Design review: a minibinder against an ABC transporter ATPase

A phenylalanine on a strand, near an arginine-rich helix and several leucines, marks this site on the target, the ATPase component of an ABC-type antimicrobial peptide transport system.

Target sequence: MDTPPTSHPASPTTPGPVTPGPGTPSSSATTTTAPAVCARGLTRAYGRGDAQVHALRGVDVDFASGAFAAIMGPSGSGKSTLMHCLAGLDAPTSGSVRIGGTEITGLDDTALTRLRRDRVGFVFQAFNLVPTLTAEQNIVLPLELAGRAPDRAWLDEITRTLGLADRLGHRPHELSGGQQQRVAVARALLTRPDVVFGDEPTGNLDTATSAEVLGLLRRSAREMGQTVIMVTHDPVAASAADRVVLLADGRLAGELVDPTVESVTAALTALSAPAEGGVR

The starting design is a helical minibinder of 93 residues: DFEERLREFERALRELERKLEDNDDELNEDELSDAYHEAREALLEAASSNDDDDDIDEDDRDRYDILVDRLMVLEIRLAERKRRRRRRRRRRR

Predicted starting complex, target first:
Amino acid sequence: MDTPPTSHPASPTTPGPVTPGPGTPSSSATTTTAPAVCARGLTRAYGRGDAQVHALRGVDVDFASGAFAAIMGPSGSGKSTLMHCLAGLDAPTSGSVRIGGTEITGLDDTALTRLRRDRVGFVFQAFNLVPTLTAEQNIVLPLELAGRAPDRAWLDEITRTLGLADRLGHRPHELSGGQQQRVAVARALLTRPDVVFGDEPTGNLDTATSAEVLGLLRRSAREMGQTVIMVTHDPVAASAADRVVLLADGRLAGELVDPTVESVTAALTALSAPAEGGVR
Amino acid sequence: DFEERLREFERALRELERKLEDNDDELNEDELSDAYHEAREALLEAASSNDDDDDIDEDDRDRYDILVDRLMVLEIRLAERKRRRRRRRRRRR
């Protein structure tokens, strides 16, 4: 099959005006900012041969700067895998991830280490506080491990906002579970990260205490401009977020804006049910 | 000194990584907890030496930073492992 020559015009490859990227505000969208975290075509496969598991099967997702978002889905949906890839903890099989405009896909280990140290915070379901250190010592630990001193004004603001000012000299065994999680949140915020990831951050707490911690996470986003992305299986926790991203079988399955417990529960039920006929 | 404490931290992390990759979940849980605690204590000892930064070269600082980051990654994996174990027990009941 011959093809018409493309020699007309032989060197027209000078690009025309560059189409703005997703992080460039257009004149019609001047109120939008670049997302704090985004993924494109994100896949992740584990194992070899017949035992290979495809945890992510092509995910495109944006997380707005300064917003509190939740990732949800049934067991095995890929939500933890997605969080790990977004945080640079696991290398995707293909696709790309950006944090704060930086392409993290393909960074070497040293660059990823520095990115996570400086620009990513974590809040775990287990508090992971060092039991021999005070609350203040636990909060400043990431900077201390980096050989850096904390910004005192910022430390004071964080601990005051999170209701810890009277507890800074206490060790973890002297704190309630909710107070321990507030210490963990303070620790995550201290480095002024581009994003804080929460992995079931209220899973060890009773209902009332969970609501308090989730409220603090939401206030961190709304009052301090902190981007927060939480993985959870709990519809009540997800309803505290501004947005819920739904995952099923390694793919985006939808999203909810301004979620309620009812809307989250209904969406999860729909994801777990057969297409129809079986619904009751 | 710092270099020695860094080697001990790396040894403890390698031990934790090895145990975490073991397939024998039931026999491994107490050993994982012990290995994690040992790695955390080694981190604190290395961190105290890092405060004496006059003699520490750039390669050792980079290696220390990498090891600190690896411990954080392992903490996340330990939390995920606990959730998978809870889900398997719930399904078998």

All structures and binding outcomes here are computed predictions, not measurements. Each variant is made from the working design, the best one so far, and compared with it.

Variant 1. Provided N50->S/E75->L is present, the binder's hold on the target is predicted to loosen. The changes shorten a binder loop residue and replace an acid on helix 3 with a hydrophobic side chain. Neither this variant nor the start can be placed reliably on the target, so contacts cannot explain the result.

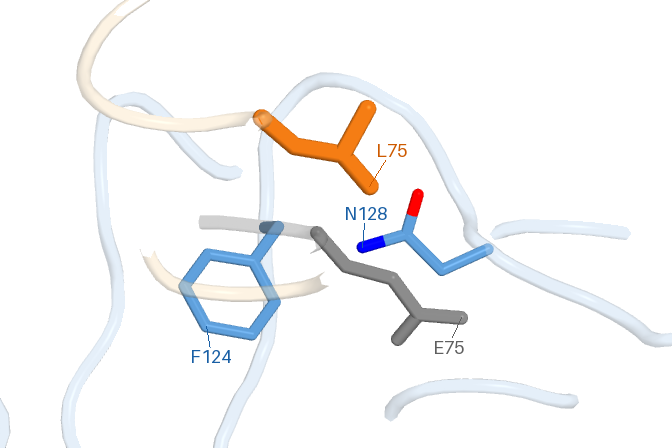
E75->L near target F124 and N128, with the old side chain gray, the new one orange and target residues blue. Only one of the repeated predictions is pictured each time, with dashes for its possible hydrogen bonds; only those that persist from model to model count as bonds in the text.

Variant 2. D65->V/D69->E/E75->P/I76->L is set against the working design, and its modelled binding is inferior. Binder helix 3 loses two acids and gains a proline, which tends to disrupt helices. The placement is still uncertain, and no single change can be blamed.

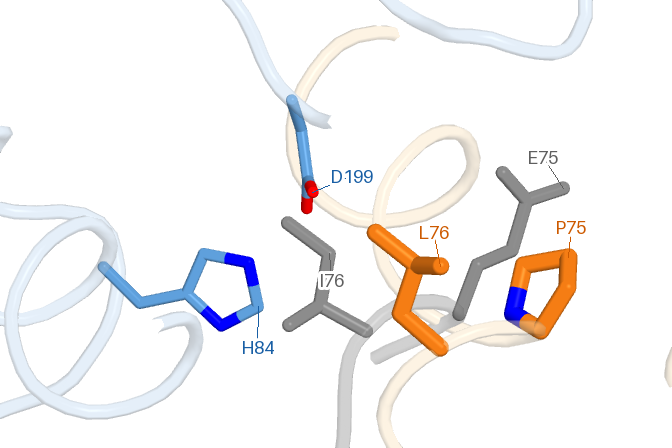
I76->L and E75->P near target H84 and D199, with the old binder laid onto the new pose.

Variant 3. L44->A/D65->L in the binder is expected to lower affinity for the target. It trims a hydrophobic side chain on helix 2 and removes a charge from helix 3. Again there is no dependable complex to interpret, and the start remains the working design.

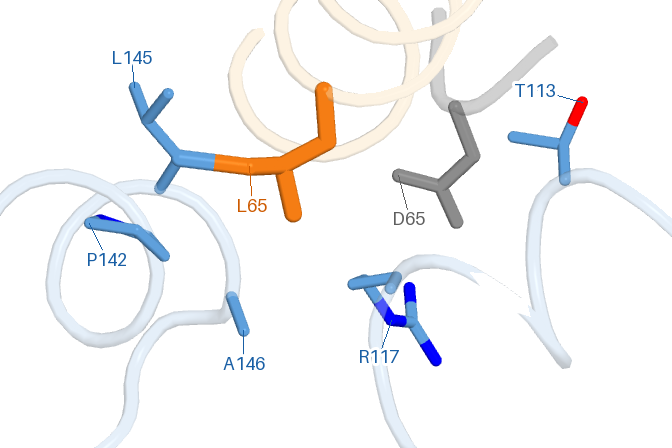
D65->L among target T113, R117, P142, L145 and A146.

Variant 4. Here is the call for M72->R: predicted binding is sharply up. With methionine at this helix 3 position the binder has no settled placement; with arginine it docks. Binder R72 hydrogen-bonds to the backbone of target R116 and V120 and rests against target F122. Its long side chain, tipped with hydrogen-bond donors suited to backbone carbonyls, probably anchors the helix. The change is carried forward.

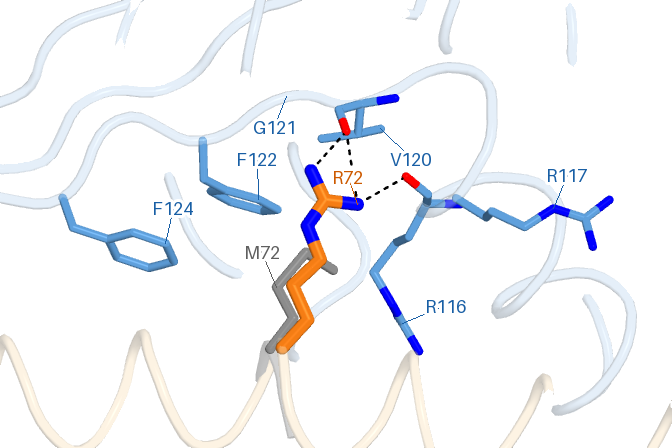
M72->R beside target R116, R117, V120, G121, F122 and F124.

Variant 5. With D65->L present, the binder's hold is predicted to loosen. Binder D65, on helix 3, forms a salt bridge with target R117, whereas leucine only grazes target T113, R117, L145 and A146. Among other losses, binder R61 gives up its hydrogen bond to the backbone of target A146. The position appears to need charge pairing more than hydrophobic bulk, and the aspartate stays.

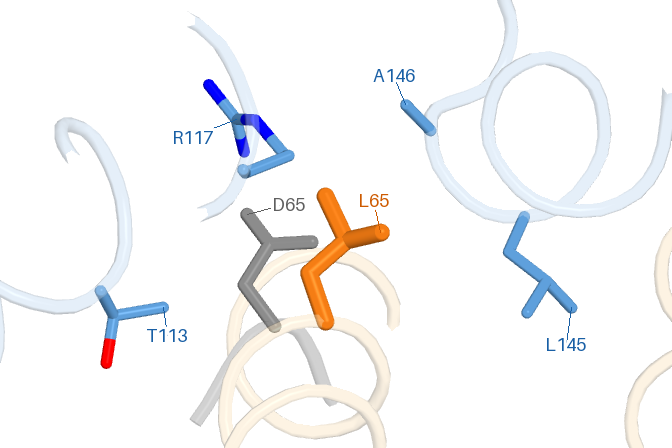
D65->L beside target T113, R117, L145 and A146.

Variant 6. Set against the working design, Y64->E/E80->Q is far inferior in computed binding. On binder helix 3, Y64 lies against target L145 and hydrogen-bonds to its backbone, while E80 hydrogen-bonds to target H84. The variant no longer docks reliably. Trading an aromatic ring for a charge beside a leucine is a plausible cause, but the two changes are not separated. Both are dropped.

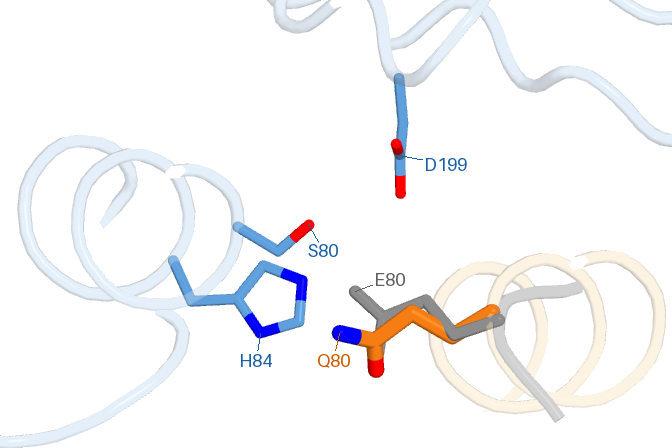
E80->Q near target S80, H84 and D199.

Variant 7. L43->N in the binder is expected to lower affinity greatly. Binder L43, on helix 2, sits against target L145, and with asparagine there the complex loses its defined arrangement. This lone change suggests that the target leucine needs nonpolar cover, although the binder's own helix packing may also suffer. The leucine stays.

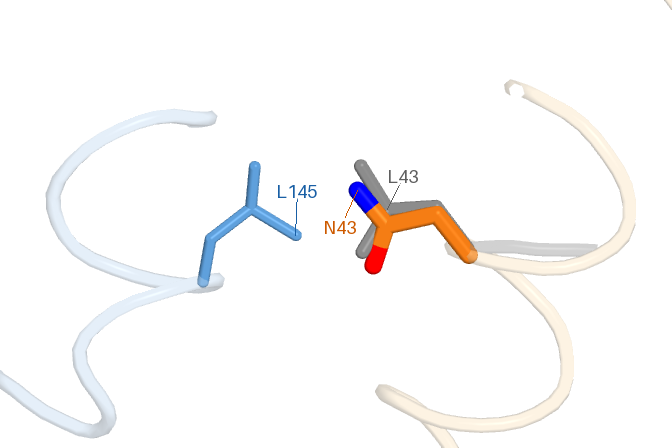
L43->N beside target L145, with the variant laid onto the earlier design's pose.

Variant 8. The call for I66->K/V73->I is that predicted binding is up. On binder helix 3, I66 only skims target T110 and T113; lysine lies along both, reaches target D109 and hydrogen-bonds to T110. A long, positively charged side chain plausibly suits this polar, partly acidic patch. Binder I73 keeps the valine's contact with target L89, using a larger side chain. Binder L44 and E75 lose their packing with target L141 and F124, respectively. Either change could supply the gain, and both are carried forward.

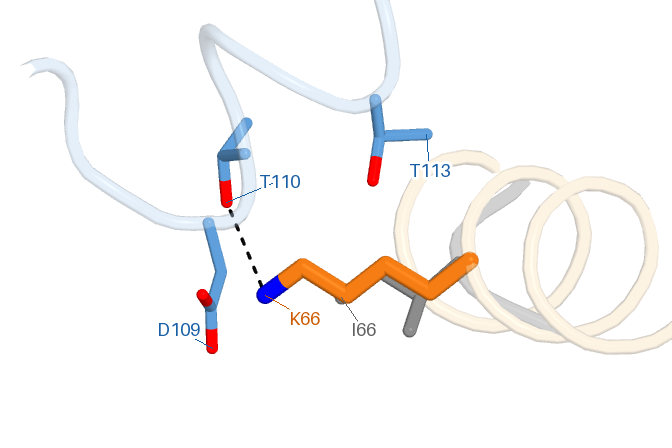
I66->K alongside target D109, T110 and T113.

Variant 9. Provided N23->A/Y36->K/D51->K/Y64->F is present, the modelled hold tightens. On binder helix 2, K36 hydrogen-bonds to target N128, which the tyrosine hardly reaches, and nearby binder R40 gains hydrogen bonds to the same residue. Binder F64 gives up the tyrosine's bond to the backbone of target L145 but presses against that leucine, suggesting that the ring matters more than the hydroxyl. Binder loop positions 23 and 51 make no lasting target contact before or after. Elsewhere, binder E75 regains target F124, while binder K66 and R72 ease away from target D109 and F122. All four changes are kept, with no way to divide the credit.

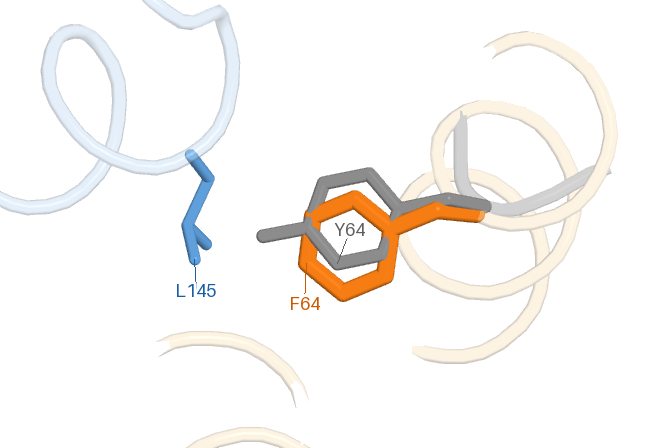
Y64->F next to target L145.

Variant 10. The N50->Y variant is compared with the working design, and its predicted binding is about the same. The binder's loop asparagine has no persistent target contact, and tyrosine merely brushes target G147, while binder K51 comes to rest on target E144. These peripheral contacts seem to add little, and the change is not kept.

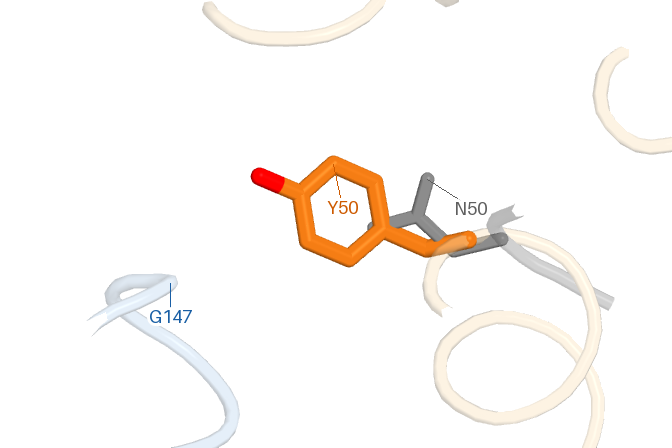
N50->Y near target G147.

Variant 11. L44->F/D62->T/D65->R/D69->S is expected to lower affinity steeply. Binder D62, D65 and D69 run along helix 3 and form salt bridges with target R114, R117 and R116, respectively. The variant removes all three acids, puts a positive charge opposite target R117, and has no reliable placement. Lost charge complementarity is the likely reading, consistent with variant 5. Phenylalanine might also crowd the spot where binder L44 lightly meets target V130, T132, L133 and L141. None of the changes is kept.

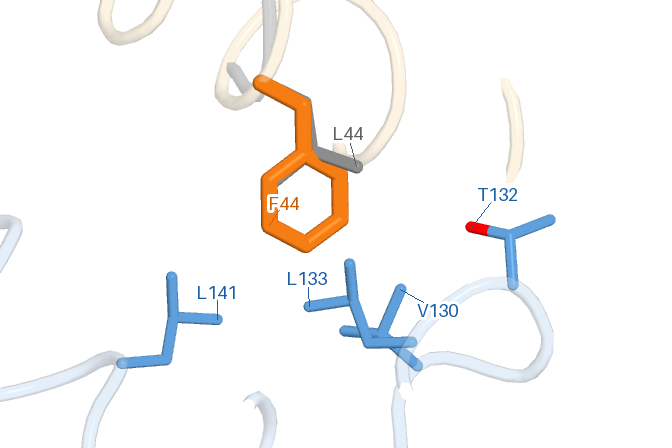
L44->F among target V130, T132, L133 and L141, with the variant laid onto the earlier design's pose.

Variant 12. Here is the call for R77->F: computed binding is down. Binder R77, on helix 3, has no stable partner on the target, while phenylalanine settles against target H84. The added contact does not explain the decline, and the arginine stays.

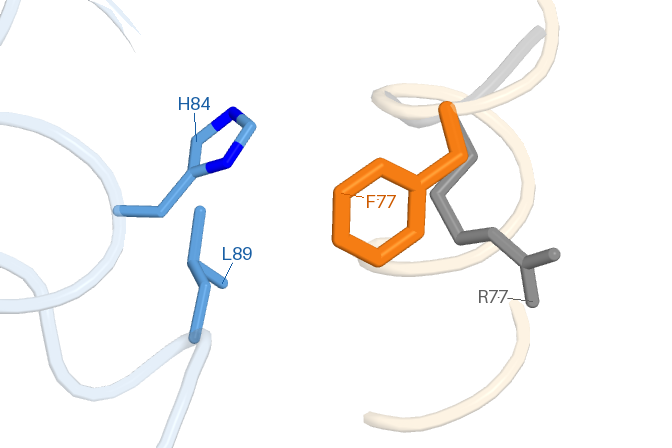
R77->F near target H84 and L89.

Variant 13. With D69->G/R72->A/A79->E/R86->A present, the hold is predicted to loosen drastically. The binder loses the side chain of D69, which bonds to target T113 and R116, and that of R72, which grips the target backbone. Glycine may also destabilize helix 3. Binder A79 has only a glancing contact with target F124, as does binder R86 with target Q125 and N204. The first two changes are thus the likelier reasons that no clear docking remains, though neither is isolated. The working design stands.

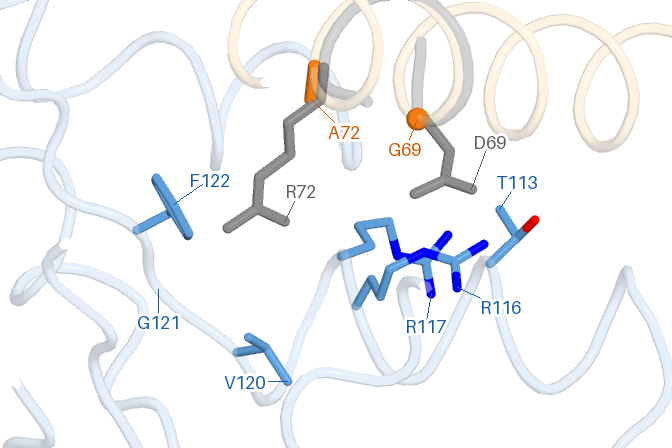
R72->A and D69->G near target T113, R116, V120 and F122, with the variant laid onto the earlier design's pose.

Variant 14. Set against the working design, R40->Q/R83->V is essentially indistinguishable in modelled binding. On helix 2, binder R40 hydrogen-bonds to target N128 and L129; glutamine keeps only the contact with target V130. On helix 3, binder R83 forms a salt bridge with target D199; valine just grazes target Q125. New contacts may compensate, as binder E41 bonds to target T132, and binder L44 and R72 meet target L133 and F122. Alternatively, the two replaced arginines may contribute little. The changes are not kept.

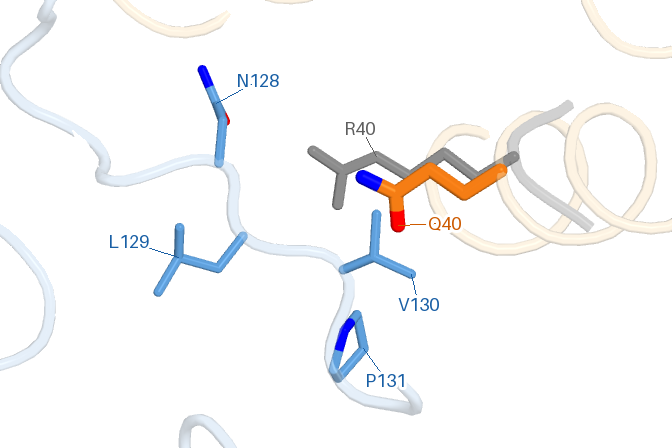
R40->Q beside target N128, L129, V130 and P131.

Variant 15. R72->E/E75->P in the binder is expected to lower affinity. Glutamate cannot donate the arginine's hydrogen bonds to the backbone of target R116 and V120, and it only skims target F122 and F124. Proline keeps binder E75's contact with target F124 but loses its bond to target N128, and it may strain helix 3. Binder K36 and R40 lose their bonds to target N128 too. The binder still docks, perhaps helped by a new salt bridge from its E58 to target R114. Either change could account for the decline, and both are dropped.

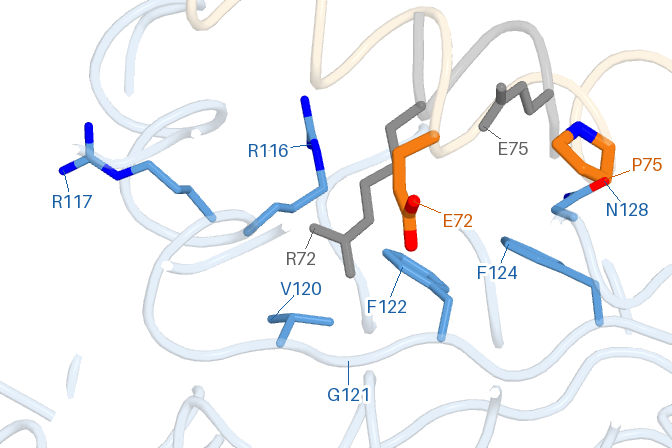
R72->E and E75->P near target R116, V120, F122, F124 and N128.

Variant 16. The call for A47->L is that predicted binding is flat. On binder helix 2, alanine scarcely reaches target L145, whereas leucine lies against both target E144 and L145. Binder L43, F64 and V68 already cover that target leucine, which may be why more bulk brings no clear benefit. The alanine stays.

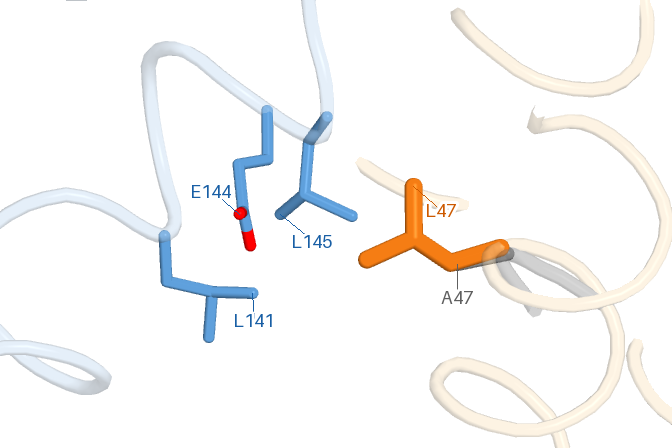
A47->L beside target L141, E144 and L145.

The best design overall is variant 9, which carries N23->A/Y36->K/D51->K/Y64->F/I66->K/M72->R/V73->I. It has a confidently modelled interface and is predicted to bind far better than the start.

Final sequence: DFEERLREFERALRELERKLEDADDELNEDELSDAKHEAREALLEAASSNKDDDDIDEDDRDRFDKLVDRLRILEIRLAERKRRRRRRRRRRR

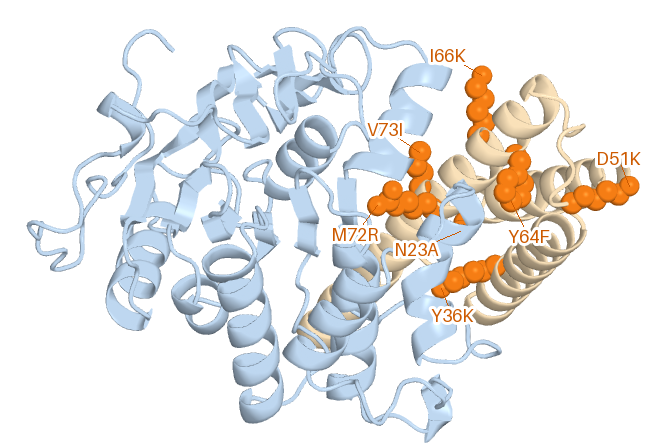
The whole final complex, with the target pale blue, the binder pale orange and side chains that differ from the start as orange spheres.

For this target, the predictions favor an arginine at binder position 72, donating hydrogen bonds to the target backbone beside F122; it is the only gain traced to a single change. They also favor acids at binder positions 62, 65 and 69, facing target R114, R117 and R116, with the most direct evidence at 65. Target L145 is best met by nonpolar side chains, here binder L43, F64 and V68. Binder I73 and I76 similarly cover target L89, with I76 extending to target F122 and F124. Lysines at binder positions 36 and 66 appear to suit the polar edges at target N128 and T110, though each is tested only alongside other changes.

The predictions argue against removing or reversing the binder's row of acids, placing small polar or charged side chains at its positions 43 and 64, or putting phenylalanine at 77. Proline and glycine in helix 3 occur only in combinations predicted to bind worse. Extra bulk at binder positions 47 and 50 adds contacts without a predicted gain, so a new contact alone is a poor reason to keep a change.